# Reading the interface of a minibinder against a dehydratase

The target is 3-hydroxyacyl-[acyl-carrier-protein] dehydratase from Bacteroidota, or possibly one domain of it: MSIAKDILPYIPQRPPFVMVQTLERSDDSGAATQFTVMEDNILVADGYLKEPGLVENIAQTAAARIGYICKQENKPVPVGFIGAVQQLKINRLPAVGEMLETSIHIKNQVFNATIVDGAITINGDVIASCEMRIFVAG

The starting design is a 68-residue minibinder: GIDIEAKFVYKEGSEEAIELFKKIFKRISRRIKNGEIELDEGVKQLIKAYMALRTSRTAEELAELLGI

The binder's first strand pairs with the target strand running from G80 to L88, then leads into a loop and two helices. These helices cover a largely nonpolar patch formed by target P16, F17, I42, L43 and P52, alongside the charged target residues K50, E51 and E56.

All structures and binding effects here are computed predictions, not laboratory measurements. Mutations always refer to the binder, and each mutant is compared with the working design, the best one so far.

## The strand, the loop and the contact with target K50

Is F8A/S29L predicted to harm or help the complex?

Result: It is predicted to help greatly, and becomes the working design. F8 only grazes target F81 and I82, whereas A8 forms a backbone hydrogen bond with I82. Binder V9 also gains target F81, and binder Y10 reaches target P12 and Q13. L29, like the serine, only brushes target A45 and K50. Removing the ring may let the backbone approach and extend the strand pairing, although neither mutation is tested alone.

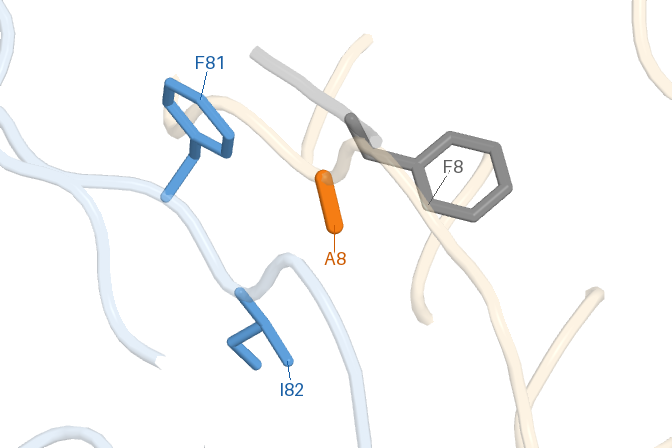
F8A beside target F81 and I82, with the old side chain gray, the new one orange and target residues blue. These views use one predicted model apiece and draw its polar contacts as dashes; the text goes by what most predictions agree on, which may be fewer bonds.

Is the I4L/V9Y mutant expected to bind more tightly than the working design?

Result: No, about as tightly in the prediction, so it is set aside. L4 keeps the backbone hydrogen bonding to target V85, and Y9 rests against target F81 as the valine does. Backbone pairing can survive a change of side chain.

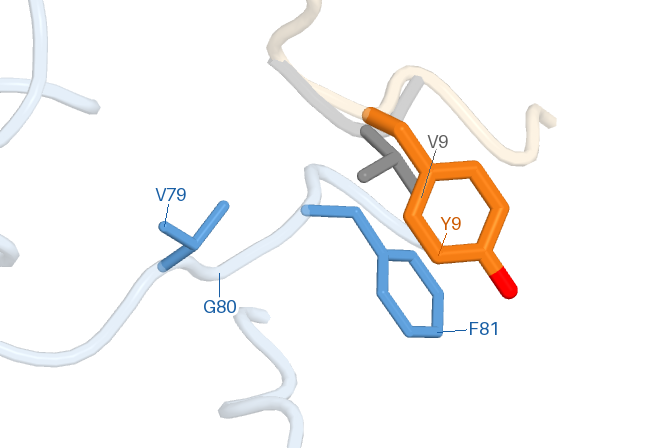
V9Y near target V79, G80 and F81.

Is the interaction likely to be reinforced by A6R/L29D?

Result: No, it is predicted to be severely undermined. R6 loses the alanine's backbone bond to target G83, the binder shifts, and its strand releases target Q87 and L88. D29 gains a salt bridge to target K50, but binder K33 also ends up near that like charge. The new bridge apparently cannot repay the lost pairing, and both mutations are dropped.

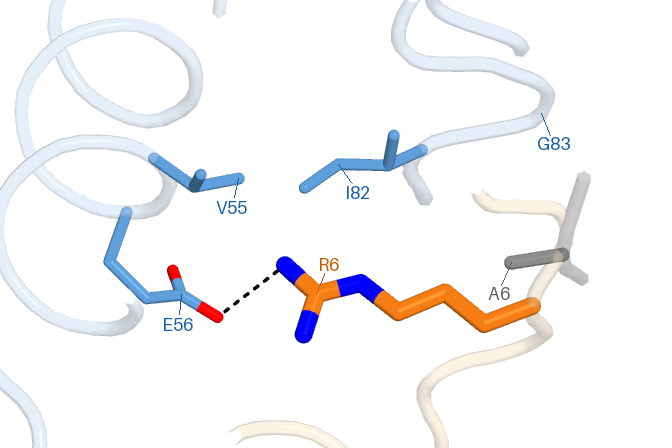
A6R among target V55, E56, I82 and G83.

Is G1S harmful or helpful to the modelled complex?

Result: Neither; it is roughly neutral, and G1 stays. Glycine skims target Q87 and L88, while serine sits more firmly against Q87. A small contact at the tip of the chain seems to add little.

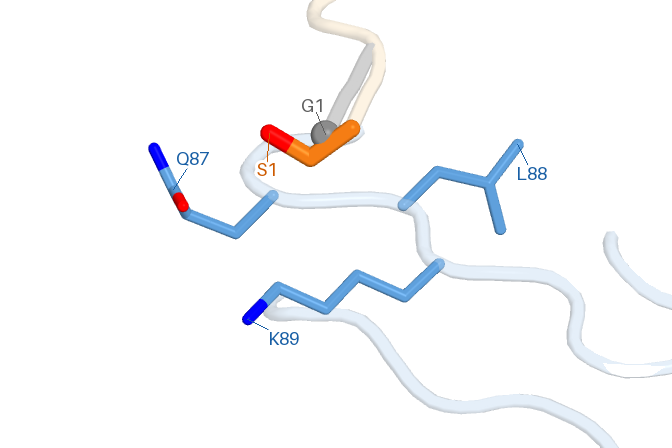
G1S beside target Q87, L88 and K89.

## The helices and the neighboring strand

Does the Y50R/R54K mutant bind more tightly in the prediction?

Result: No, less tightly, so it is not kept. R50 adds a salt bridge to target E56 but gives up the tyrosine's contact with target L43. K54 retains its own bridge to E56 but loses the arginine's packing there and against target I82. Binder A8 also loses its backbone bond to I82. Close fit may matter more here than extra charge pairing.

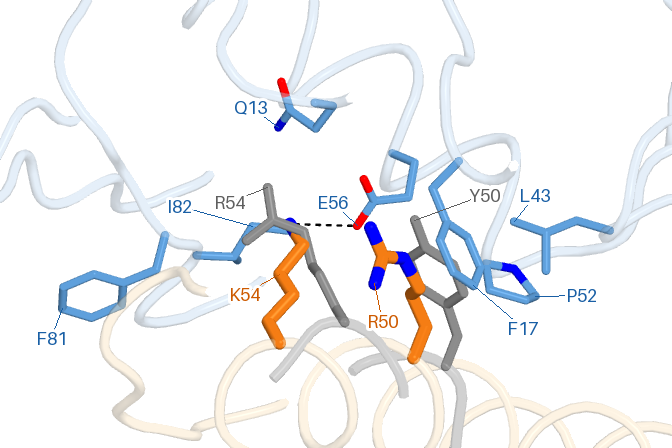
Y50R/R54K with target F17, L43, P52, E56 and I82.

Is A6I likely to reinforce the interaction?

Result: No, predicted binding is left much as it is, and A6 stays. Isoleucine preserves the backbone bond to target G83 and adds contact with target I82, while binder R54 loses its own contact with I82. The position has room for more than a methyl group, but the gains and losses may cancel.

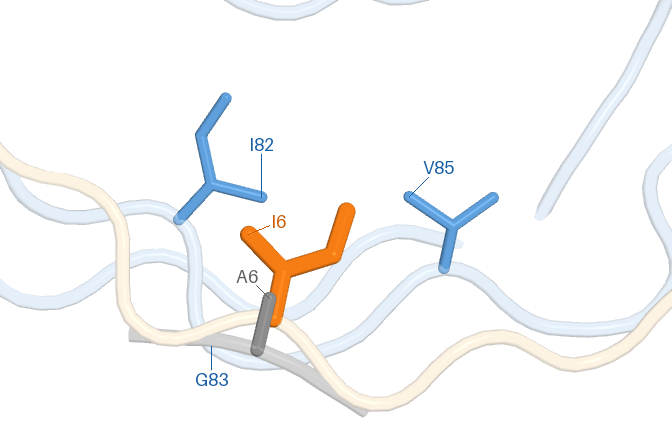
A6I next to target I82, G83 and V85.

Is I2H/A8M expected to harm or help the complex?

Result: It is expected to harm it, and is discarded. I2 pairs through its backbone with target Q87 and L88, and A8 with target I82, but neither H2 nor M8 holds a lasting contact. Side chains evidently can influence whether a backbone lines up, though the blame cannot be divided between these two.

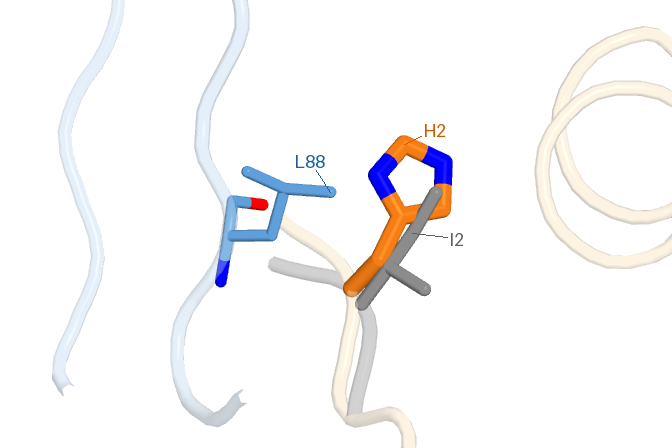
I2H beside target L88.

Is the V43I/M51F mutant predicted to bind more tightly than the working design?

Result: Yes, more tightly, and both mutations are carried forward. I43 lies against target E51 just as the valine does. M51 contacts target I82, while F51 spans both target V55 and I82. A broad aromatic ring plausibly covers this nonpolar surface better, although I43 may contribute too.

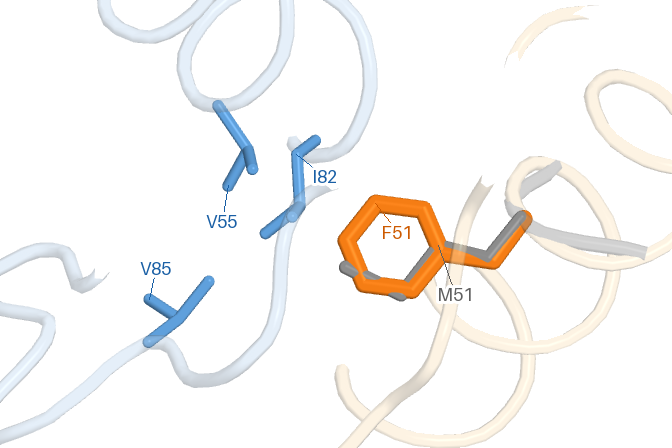
M51F with target V55, I82 and V85.

Is the interaction likely to be reinforced by F25W/L53E?

Result: No, the prediction is far worse, and the pair is rejected. In the working design, F25 nestles against target L43, K50 and P52, and L53 against target F17. The mutant cannot be placed reliably, so its contacts are unknown. Tryptophan may be too large, or glutamate's charge may be unwelcome beside a nonpolar ring.

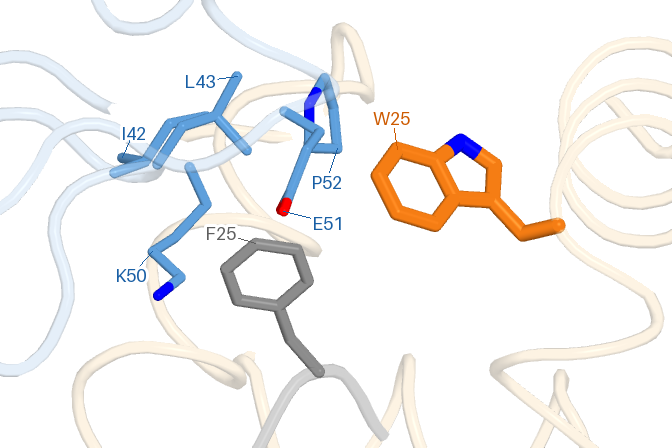
F25W laid onto the working design's pose, with target I42, L43, K50, E51 and P52.

Is I2L harmful or helpful to the computed complex?

Result: Neither; it is about neutral, and I2 remains. Leucine has the same size and nonpolar character as isoleucine, and keeps the backbone pairing with target Q87 and L88.

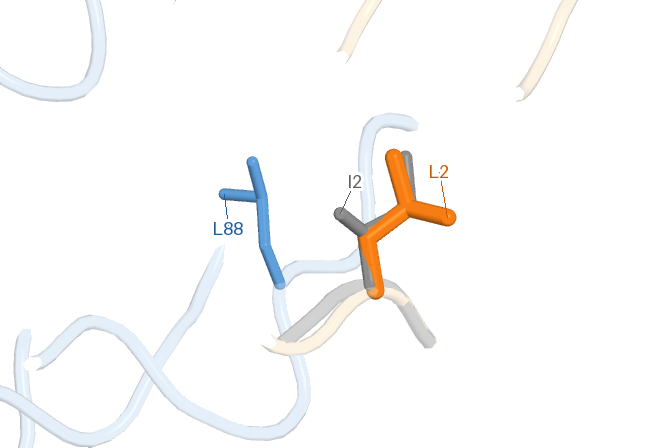
I2L next to target L88.

## Around target F17 and L43

Is the G13P mutant expected to bind more tightly?

Result: Yes, predicted binding is tighter, and P13 joins the working design. Glycine hardly reaches target F17, whereas proline settles against it. Proline offers a nonpolar ring and restricts the backbone, so it may also hold the loop in a useful shape. The gain comes even though binder R54 loses packing against target E56 and I82.

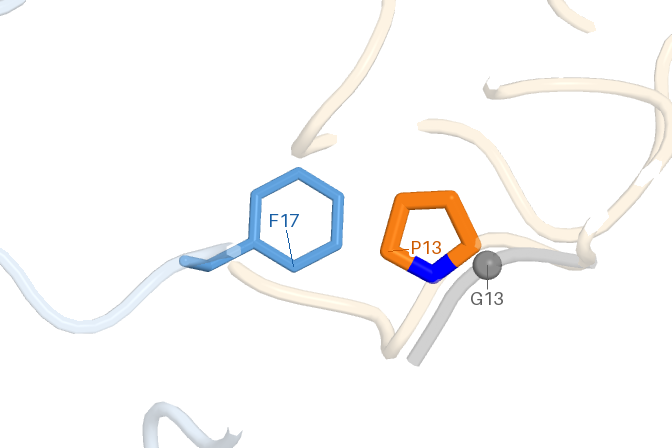
G13P beside target F17.

Is F21I/K22V likely to reinforce the interaction?

Result: No, it is predicted to undermine it badly, and is dropped. F21 leans on target L43, but I21 has no stable contact, and position 22 has none before or after. Binder F25 also loses target K50 and P52. The missing ring may unseat helix 1, or the two beta-branched residues, which suit helices poorly, may disturb it.

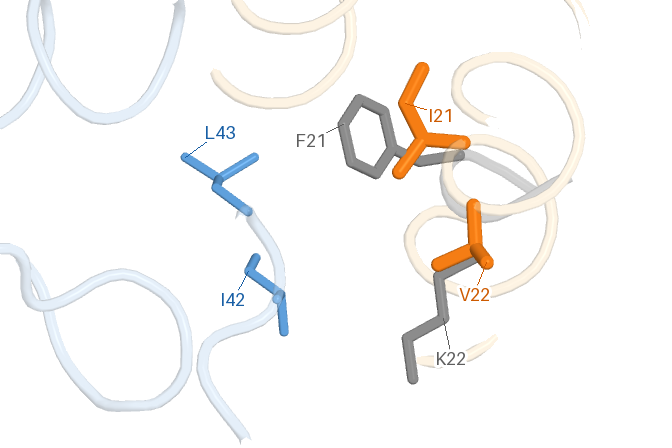
F21I/K22V near target I42 and L43.

Is K11Q predicted to harm or help the complex?

Result: Neither; it is roughly neutral, so K11 stays. Neither lysine nor glutamine engages the target consistently from this loop position, which probably explains why removing the charge matters so little.

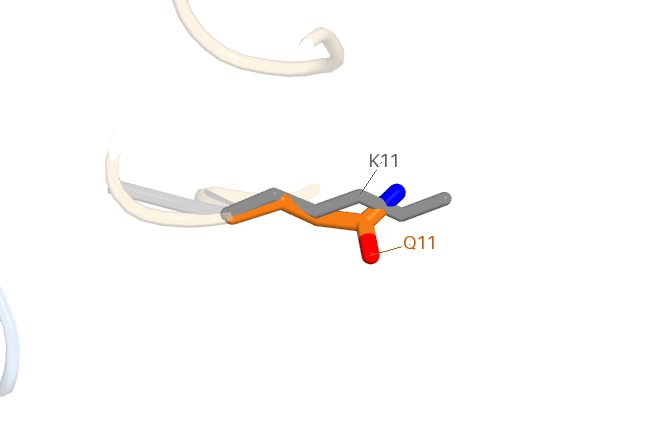
K11Q, with no target residue close enough to draw.

Does the F25V/F51L mutant bind more tightly in the model?

Result: No, less tightly, and both phenylalanines stay. V25 loses the ring's contacts with target L43, K50 and P52. F51 covers target V55, I82 and V85, while L51 merely grazes I82. Binder Y10 also loses its hydrogen bond to the backbone of target R14. The smaller side chains seem to fall short of the surface, though their separate costs are unknown.

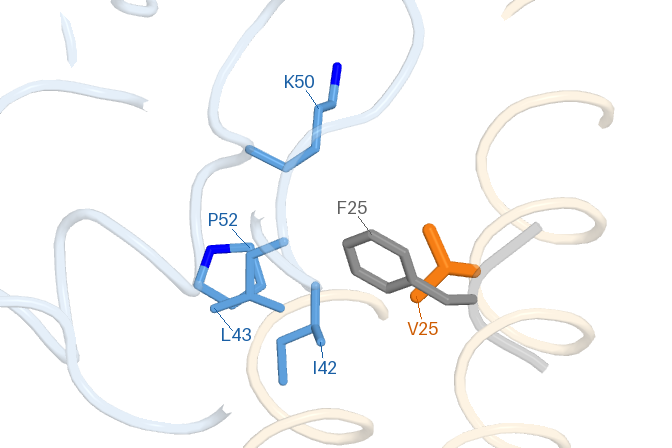
F25V with target I42, L43, K50 and P52.

## Along the strand and loop

Is I2L likely to reinforce the interaction now that P13 is present?

Result: No, predicted binding is again about the same, and I2 is retained. Either side chain supports the backbone pairing with target Q87 and L88.

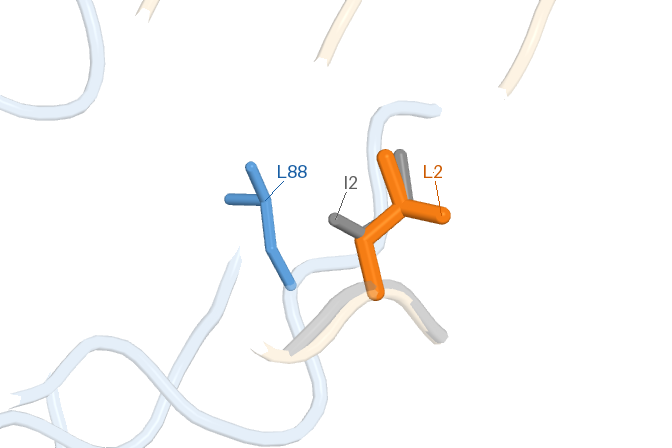
I2L alongside target L88.

Is P13V harmful or helpful to the modelled complex?

Result: Harmful, so proline stays. Valine still touches target F17, but binder Y10 loses target P12. Since both glycine and valine fare worse than proline, its advantage may lie in shaping the loop as well as in meeting F17.

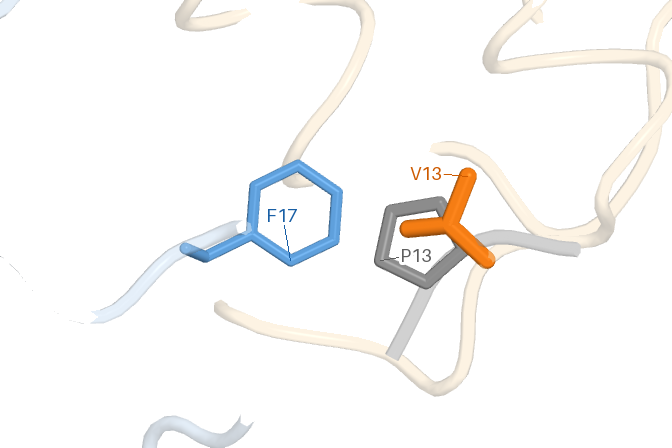
P13V next to target F17.

Is the E5T mutant predicted to bind more tightly than the working design?

Result: No, about as tightly, and E5 remains. Both residues only skim target G83 and A84. Threonine generally suits strands, but it makes no new contact here.

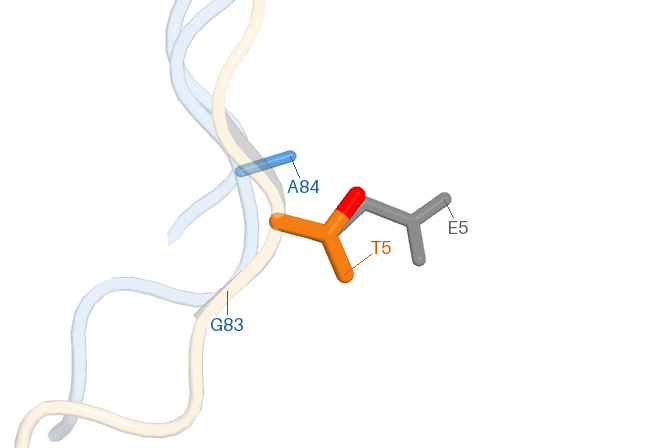
E5T near target G83 and A84.

Is the interaction likely to be reinforced by K7W/P13I?

Result: No, it is predicted to be greatly undermined, and the pair is not kept. W7 keeps the lysine's contact with target F81 and adds target G83, while I13 still meets target F17. However, binder A6 loses its backbone bond to G83, and binder Y10 loses target P12 and its bond to target R14. The bulky tryptophan, the missing proline or both may distort the loop.

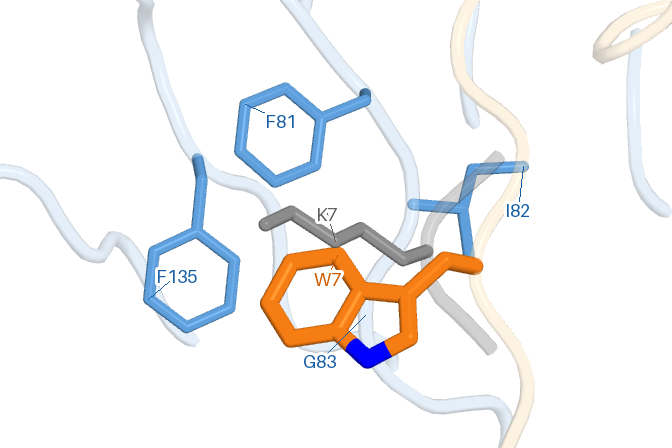
K7W among target F81, I82, G83 and F135.

## The whole interface

The best design carries F8A/G13P/S29L/V43I/M51F and is predicted to bind far better than the start, with a confidently modelled interface: GIDIEAKAVYKEPSEEAIELFKKIFKRILRRIKNGEIELDEGIKQLIKAYFALRTSRTAEELAELLGI

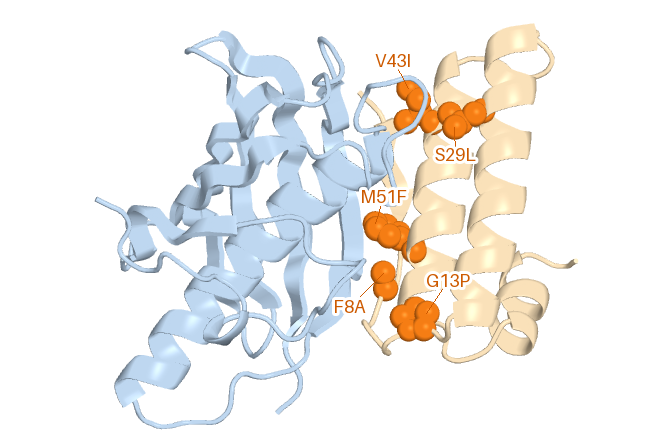
The final complex, with the target pale blue, the binder pale orange and side chains that differ from the start as orange spheres.

The predictions favor a binder that pairs its backbone along the target strand, with binder I2, I4, A6 and A8 bonding to target Q87 and L88, V85, G83 and I82, respectively. Isoleucine or leucine serves at positions 2 and 4, alanine or isoleucine at 6, and alanine at 8. In the binder's loop, they favor proline at 13 against target F17, with Y10 placed to reach target P12, Q13 and R14.

On the binder's helices, they favor aromatic side chains: F21 and F25 around target L43, Y50 across target F17, L43, P52 and E56, and F51 over target V55, I82 and V85. Binder L53 adds nonpolar contact with target F17, and binder R54 pairs with target E56. Positions 1, 5, 9 and 11 tolerate the substitutions tried.

Although much of the evidence comes from paired mutations, the predictions argue against shrinking those aromatic residues, replacing the proline, putting charge onto the nonpolar patch, or gaining a side-chain contact at the expense of backbone pairing.